Nanobody design against a DUF306 domain-containing protein from Thermodesulfobacteriota

Target, possibly one domain of the full protein: MKTLTLSALFTLILSTTSFAQRSTEPLDFRGIEWDTYYSAIPGMTKKYSKDEKIDVFKKDGDEMTIGNCKLDTLTYEGFNGRIYKANMTFSTCNASSVFNSFKQKYGECTDIEDSLDHYICTWEWKRIKLVFAIDSESSATEITYTQKMVEREYQTYLKEKRGAKKDQF

Starting nanobody, numbered sequentially along the chain: DVQLVESGGGLVQPGGSLRLSCAASESILRISPMAWYRQGPGEQRELVAVIYSIGATNYADSVKGRFTISRDNAKNMVYLLMSNLRPEDTAVYYCNRSRTAPWGQGTQVTVSS

Modelled complex:
């Protein structure tokens, strides 16, 4: 049984190069379309609330890896129960390998912010923002997908809440 | 825990150069930012340079253009090449992956005025 390796190698190389040049906007995360109610997602369990609008979820049986990297955390955020953010952290993996895979899939960063305290690469599309951030103090890497429309709804709510408090003074 | 050992310090005249080395006991450099800190006499420890796992580097304003951080992941080494040294660079230099303990013994750099 020593005859299967050569043809599989050639096929794999051709397939990956052909499809890597298409648009890569991440319109879903692991089959979860953004703006889906958590109740429609099997195993999506509320763990706590950030405030009256934002809940944090974990998905039962979720794959706790990205590439060959074991994740420390994988959580989702919902605005009024609508999933709009996925957040991953890891601290024991080769961040450069994960980062290179993201660049292979999504291309060059739309924006880079770096300093002594952090390195942040952002990919920005019409609807989705993806942030890859390394914190120099904790050595942790954080990867965040955000659906921008729902995020803007939440930010509008926060501004209105702050404005109402300031009008009392 | 990962052991980090600093070396390469010494006495040098102003304008001189030194290369500091940081040896790691494990293959941590591929997965963690690494940094050089320094502590002058009677001063708090300050961050001098950082190299991220992806290869990007950043420096404190006081050393930009004079210091270069680099690493060799195969040898588990991080380096700080210091050029055009000044008396105010006199300090004990430490490498670490965080701002907190544990710290190594460090390596003394003395720039005679």
């Amino acid at each position: 049984m020593k005859t299967l390796t050569l043809s599989a190698l050639f096929t794999l190389i051709l397939s990956t190069t052909s499809f890597a040049q298409r648009s890569t906007e991440p319109l879903d995360f692991r089959g979860i379309e953004w703006d889906t109610y958590y109740s429609a997602i099997p195993g999506m369990t509320k763990k706590y609330s950030k405030d009256e609008k934002i809940d944090v979820f974990k998905k039962d049986g979720d794959e706790m890896t990205i590439g060959n990297c074991k994740l420390d955390t994988l959580t989702y955020e919902g605005f009024n129960g609508r999933i709009y953010k996925a957040n991953m952290t890891f601290s024991t993996c080769n961040a450069s390998s994960v980062f290179n895979s993201f660049k292979q899939k999504y291309g060059e960063c739309t924006d880079i912010e770096d300093s002594l305290d952090h390195y942040i690469c952002t990919w920005e599309w019409k609807r989705i923002k993806l942030v890859f951030a390394i914190d120099s103090e904790s050595s942790a890497t954080e990867i965040t997908y955000t659906q921008k429309m729902v995020e803007r709804e939440y930010q509008t709510y926060l501004k209105e809440k702050r404005g109402a408090k300031k009008d009392q003074f | 825990d990962v052991q980090l050992v600093e070396s390469g310090g010494g006495l040098v005249q102003p304008g001189g150069s030194l290369r500091l080395s940081c040896a790691a006991s494990e293959s941590i450099l591929r997965i963690s930012p690494m940094a050089w800190y320094r502590q002058g006499p009677g001063e708090q420890r300050e961050l001098v340079a950082v190299i991220y796992s992806i290869g990007a580097t950043n420096y404190a304003d006081s050393v930009k253009g004079r210091f270069t951080i680099s690493r060799d992941n195969a040898k588990n080494m991080v380096y700080l090449l210091m050029s055009n040294l000044r008396p105010e660079d006199t300090a004990v230099y430490y490498c670490n992956r965080s701002r907190t303990a544990p710290w190594g013994q460090g390596t003394q750099v003395t720039v005679s005025s």

All structures and binding effects here are model predictions, and experiments might show something different.

1. The first trial combines I31M, S53M and N58Y, and the variant is predicted to bind far more weakly than the starting design. In that design, the binder's Ile31 in CDR1 rests against target Thr92, Cys93 and Asn94. In CDR2, Ser53 grazes target Ala95, Ser96 and Ile134, while Asn58 lies along target Asp114, Ser115 and Leu116 and hydrogen-bonds to the Ser115 backbone. The variant cannot be placed reliably on the target, so its contacts are unknown. The longer or bulkier side chains may crowd the interface, but no single edit can be blamed. The starting design remains the template, the best design so far and the base for further edits.

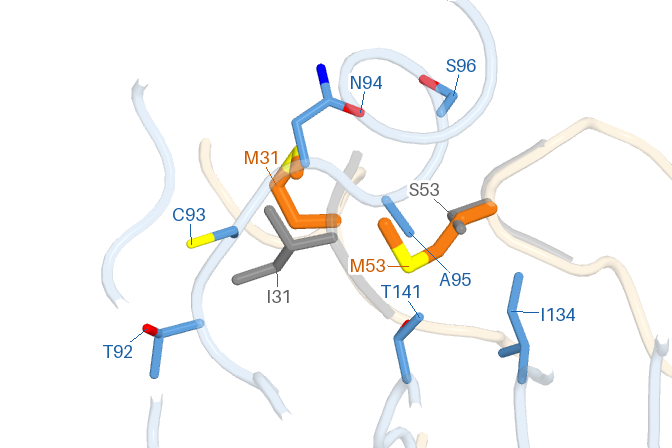
I31M and S53M near target Thr92 to Ser96 and Ile134, overlaid on the earlier design's pose, with old side chains gray, new ones orange and target residues blue. These views use one predicted model apiece and draw its polar contacts as dashes; only those that persist from model to model count as bonds in the text.

2. With N58D alone, predicted binding is much weaker. Again no dependable binding mode emerges. Aspartate is almost the same shape as asparagine, but it cannot donate a hydrogen bond from its side chain, as Asn58 may do to the target's Ser115 backbone. It would also put a negative charge beside target Asp114, so repulsion is a plausible cause. The template keeps Asn58.

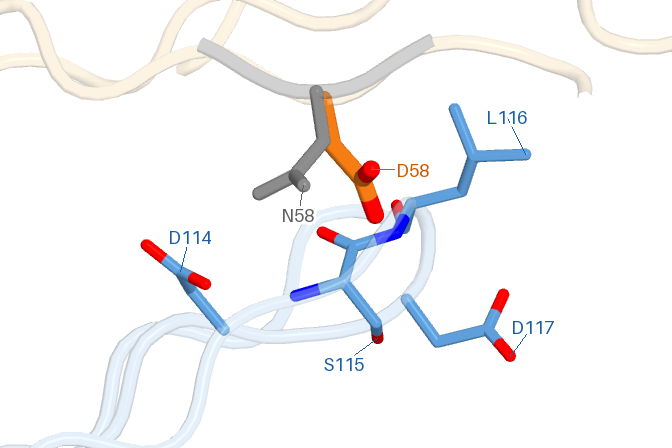
N58D overlaid on the earlier design's pose, beside target Asp114, Ser115, Leu116 and Asp117.

3. S32T, P33N and Y59A together are expected to help. In CDR1, Ser32 only brushes target Ser139, whereas Thr32 hydrogen-bonds to it. Pro33 sits against target Ile134, Ser136 and Ser139 without hydrogen bonding. Its replacement, Asn33, bonds to the backbone of Asp135 and Ser136, and to Ser139 through both its side chain and its own backbone. Binder position 59 has only a glancing contact with target Leu116, as either tyrosine or alanine.

Elsewhere, the binder's Asn58 trades its bond to the Ser115 backbone for bonds to the backbone and side chain of Asp114, and Ile54 reaches target Ala95. Hydrogen bonds from binder Tyr52 to the Leu116 backbone and from the binder's Arg97 backbone to Ser139 disappear. The new polar network in CDR1 is a likely source of the gain, although this trial cannot separate the edits. All three enter the template.

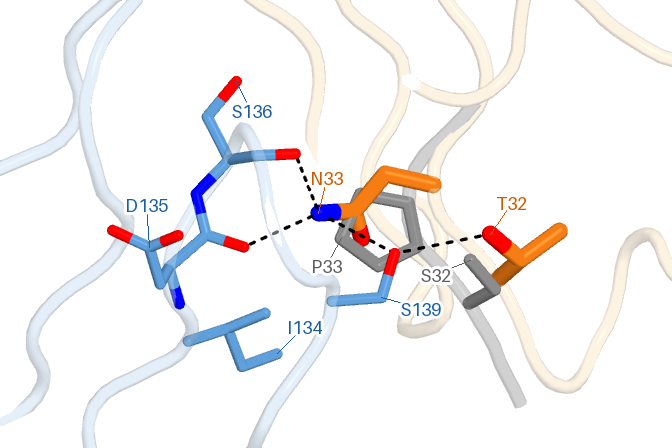
P33N and S32T with target Ile134, Asp135, Ser136 and Ser139.

4. S53A makes the modelled interaction weaker. Ser53 lies at the fringe of target Ala95, Ser96 and Ile134, and alanine keeps only faint contact with the first two. Around it, binder Thr32 loses its hydrogen bond to Ser139, Ile54 leaves Ala95, and Ile31 shifts from Thr92 to Asn94. New contacts from binder Leu47 to Glu137 and from Val50 to Ser136 do not appear to compensate. The smaller side chain may support the neighbouring loops less well, though its own contacts explain little. Ser53 stays.

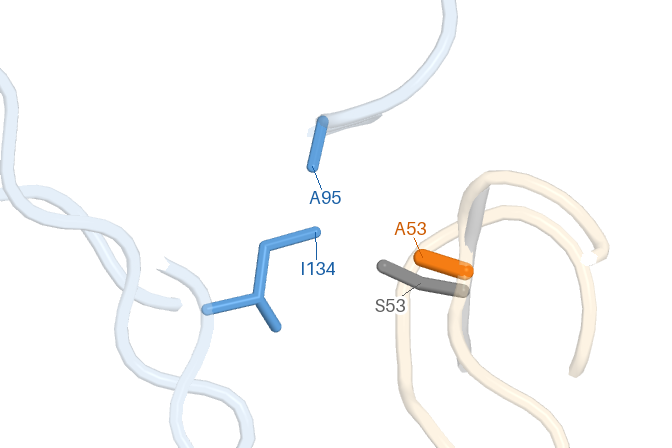
S53A beside target Ala95 and Ile134.

5. Y52F is expected to hurt. The binder's Tyr52, in CDR2, sets its ring against target His118, Tyr119, Ile134 and Ser136 and hydrogen-bonds to the backbone of Ser115 and His118. Phenylalanine keeps the ring contacts but, lacking the hydroxyl, loses the bonds. Binder Ser98 also comes away from Glu137, and Ile31 again moves from Thr92 to Asn94. The comparison suggests that the hydroxyl contributes in its own right, by satisfying backbone polar groups next to the ring. The edit is dropped.

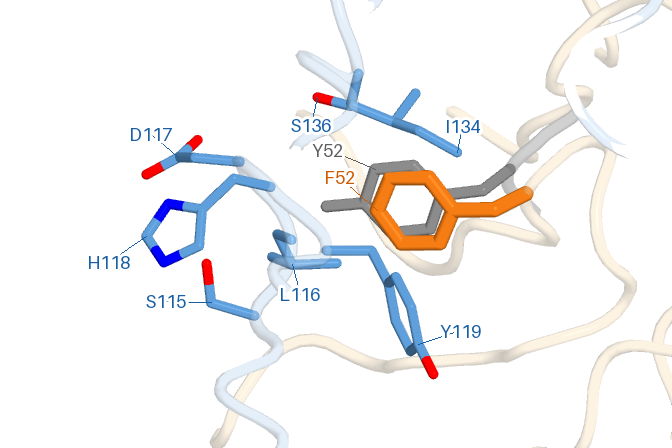
Y52F with target Ser115 to Tyr119, Ile134 and Ser136.

6. The N58R variant is predicted to bind more weakly than the template. Asn58 hydrogen-bonds to both the backbone and the side chain of target Asp114. Arginine keeps the backbone bond and stretches across Asp114, Ser115 and Leu116, but it forms no salt bridge with Asp114 despite its positive charge. Binder Tyr37 gains a hydrogen bond and Arg99 a salt bridge to target Glu137, while Thr32 loses its bond to Ser139 and Ser98 its contact with Glu137. The broad guanidinium group may fit poorly here, giving up an interaction with the carboxylate without replacing it. Asn58 is retained.

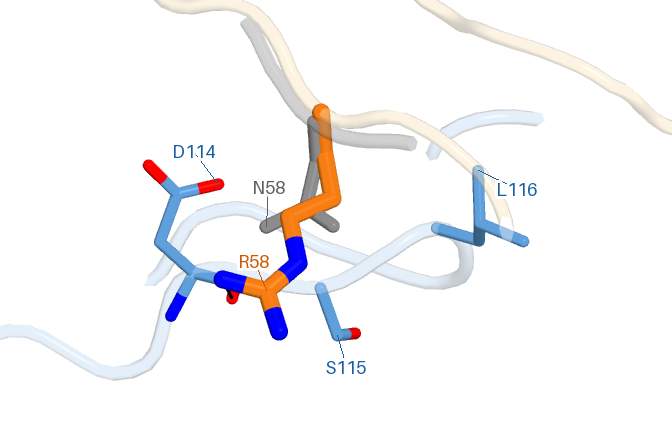
N58R alongside target Asp114, Ser115 and Leu116.

7. Y52W gives what is expected to be a much weaker binder. Tryptophan touches more of the target than tyrosine does, adding Asp117 and Asp135, but the hydrogen bonds to the Ser115 and His118 backbone are gone. The effect spreads to CDR1, where Thr32 and the backbone of Asn33 lose their bonds to target Ser139, and Asn33 loses its bond to the Ser136 backbone. The larger ring probably pushes the adjacent loop out of position, which would explain why it fares worse than phenylalanine. The template is unchanged.

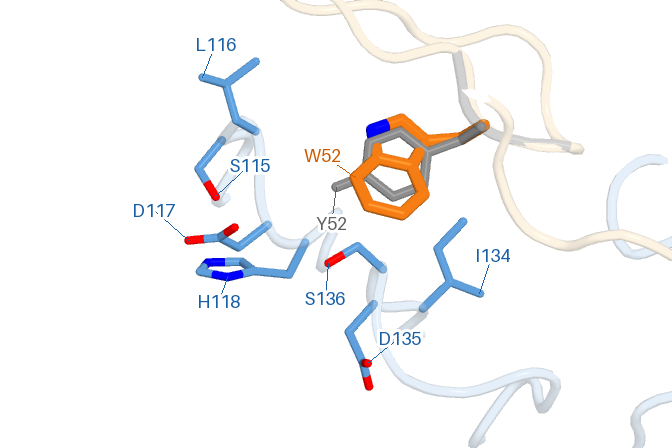
Y52W with target Ser115 to His118 and Ile134 to Ser136.

8. After Y52N, the modelled interaction gets far weaker. No trustworthy arrangement of the complex is found. Asparagine can form hydrogen bonds, but it is probably too short to reach the target backbone that tyrosine reaches, and it has no ring to lay against His118, Tyr119 and Ile134. Taken together, the substitutions suggest that this site needs both an aromatic ring of modest size and a polar tip. Tyr52 remains.

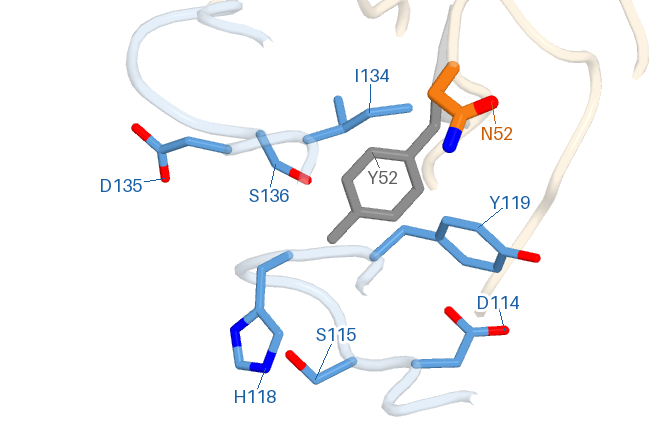
Y52N among target Asp114, Ser115, His118, Tyr119 and Ile134 to Ser136.

9. V50H is expected to hurt severely. The binder's Val50, in CDR2, makes a simple hydrophobic contact with target Leu116, a loop residue that framework Leu47 also touches. With histidine there, the binder has no well-defined position on the target. A larger, polar ring is presumably hard to accommodate against this leucine, though size and polarity cannot be told apart from one substitution. Val50 is kept.

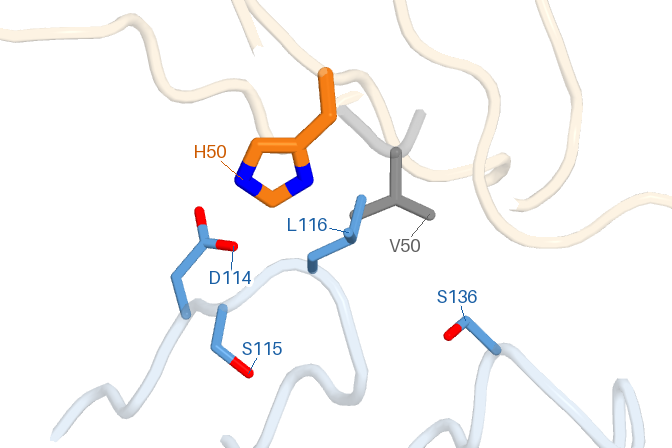
V50H near target Asp114, Ser115, Leu116 and Ser136.

10. With S53V, predicted binding is stronger. Where serine only skims the target, valine settles against Ala95 in a target helix, while the neighbouring binder Ile54 gives up its own contact with that residue. A compact, branched side chain plausibly fills this edge of the interface better than serine or alanine can. The change in contacts is small, so a steadier CDR2 loop may also play a part. Val53 joins the template.

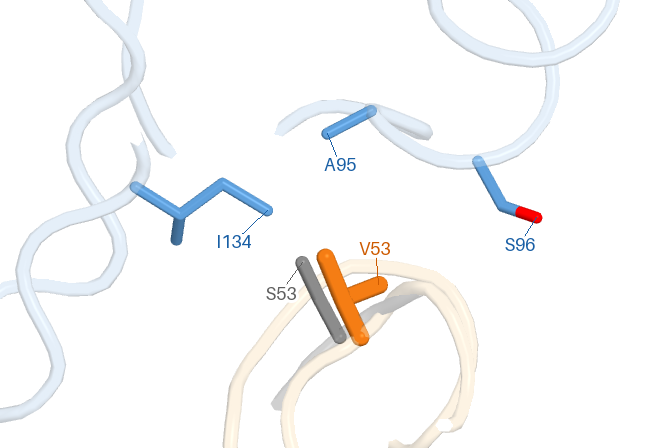
S53V beside target Ala95, Ser96 and Ile134.

11. The N58K variant is predicted to bind more tightly. Lysine gives up asparagine's hydrogen bonds to target Asp114 and forms a salt bridge with it instead, with its chain running along Asp114, Ser115 and Leu116. Arginine covers the same residues with the same charge, yet makes no salt bridge and is expected to hurt. The likely lesson is that positive charge pays here only when it pairs with the carboxylate, which lysine's slim, flexible side chain allows. Lys58 is carried forward.

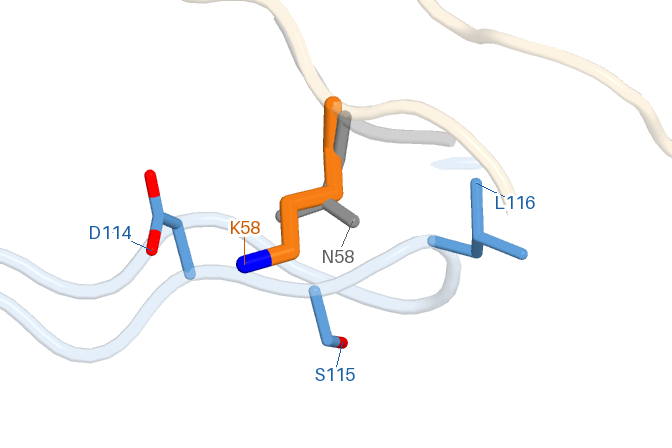
N58K alongside target Asp114, Ser115 and Leu116.

12. N33S leads to weaker predicted binding. Serine keeps the bond from its own backbone to target Ser139 and touches Ser136, but it loses asparagine's bonds to the backbone of Asp135 and Ser136 and the side-chain bond to Ser139. Nearby, contact with target Ile134 passes from binder Tyr52 to Val53. Serine seems too short to span these partners, whereas the amide can donate and accept hydrogen bonds at once. This single edit supports a real role for Asn33, which stays in the template.

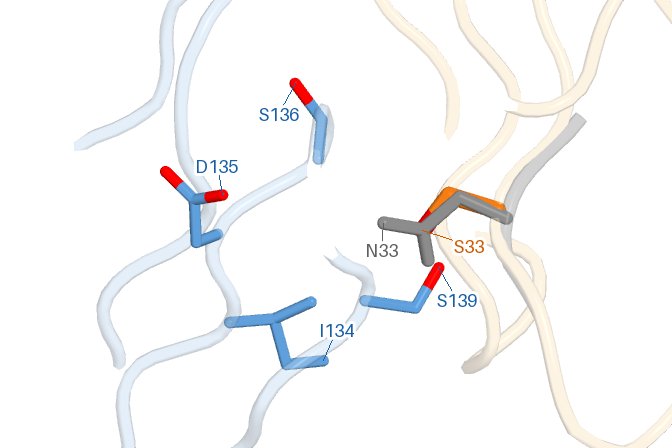
N33S with target Ile134, Asp135, Ser136 and Ser139.

13. I31T, I54V and A59Y in combination are expected to make a far weaker binder. Thr31 keeps isoleucine's contact with target Cys93 and adds Thr92, and the restored Tyr59 stays as peripheral to Leu116 as alanine is. In CDR2, Ile54 occupies a largely hydrophobic patch made of Ser96 and Phe99 from a target helix and Tyr119 and Ile134 from strands. Valine, one carbon shorter, no longer reaches Ser96. Binder Thr32 also loses its bond to Ser139. Looser filling of the patch may contribute, but these modest changes do not fully explain so large a drop or identify the edit responsible. None is kept.

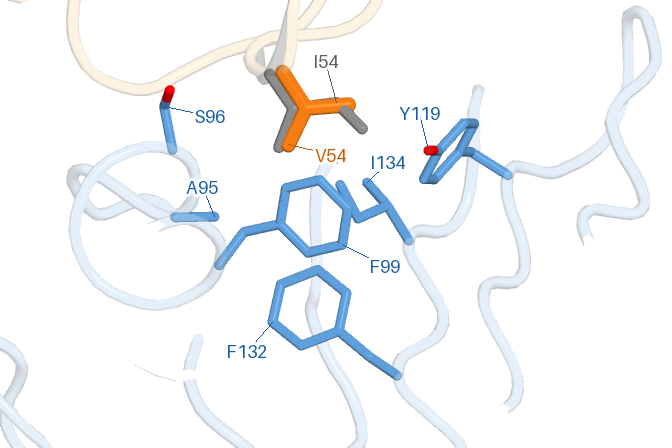
I54V with target Ala95, Ser96, Phe99, Tyr119, Phe132 and Ile134.

14. With V53L, I54V and T100S, the modelled interaction gets weaker. Leu53 presses against target Ala95, which Val53 only lightly touches in the current template. Val54 again loses Ser96 while keeping Phe99, Tyr119 and Ile134. Position 100, in CDR3, is marginal to target Glu137 as either threonine or serine. Since both variants containing I54V are predicted to bind more weakly, it is a reasonable suspect, but it is never tested alone. The template stands.

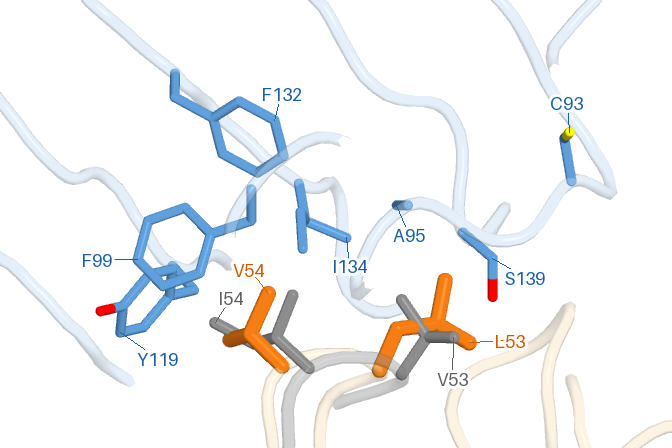
I54V and V53L with target Cys93, Ala95, Phe99, Tyr119, Phe132, Ile134 and Ser139.

15. I31V leaves predicted binding about the same. Valine keeps isoleucine's contact with target Cys93 and also touches Thr92. This part of CDR1 appears to tolerate a slightly smaller branched side chain, and the added contact brings no evident benefit. The template keeps Ile31.

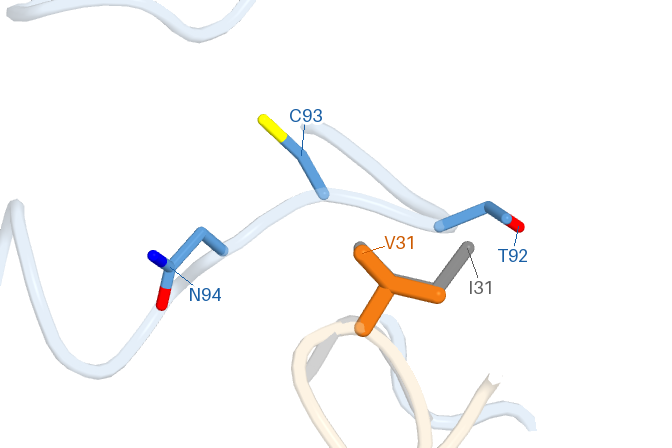
I31V beside target Thr92, Cys93 and Asn94.

The best design overall is the template from trial 11, which carries S32T, P33N, S53V, N58K and Y59A. It is predicted to bind far more tightly than the starting nanobody, and its interface is modelled with confidence.

Final sequence: DVQLVESGGGLVQPGGSLRLSCAASESILRITNMAWYRQGPGEQRELVAVIYVIGATKAADSVKGRFTISRDNAKNMVYLLMSNLRPEDTAVYYCNRSRTAPWGQGTQVTVSS

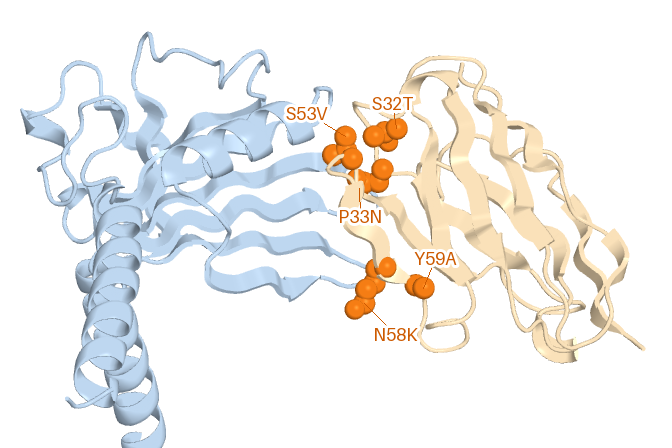
The whole final complex, with the target pale blue, the binder pale orange and side chains that differ from the start shown as orange spheres.

Against this target, the predictions favor an interface carried by CDR2 and supported by CDR1. Binder position 52 calls for tyrosine, with its ring against target His118, Tyr119 and Ile134 and its hydroxyl bonded to the target backbone. Position 58 does best with lysine paired to target Asp114, and position 33 with asparagine bonded to Asp135, Ser136 and Ser139. Compact hydrophobic side chains suit position 50, against target Leu116, and position 53, beside Ala95, with valine preferred at both. Isoleucine is the safer choice at 54, in the patch around Phe99, though that evidence comes only from combined edits. Position 31 accepts isoleucine or valine, and the separate contributions of Thr32 and Ala59 remain unresolved.

The predictions argue against phenylalanine, tryptophan or asparagine at 52, aspartate or arginine at 58, histidine at 50, and shrinking to serine at 33 or alanine at 53. They also favor preserving the hydrogen bonds from CDR1 to target Ser139, which are partly lost in several variants predicted to bind more weakly, even when the edit lies in another loop.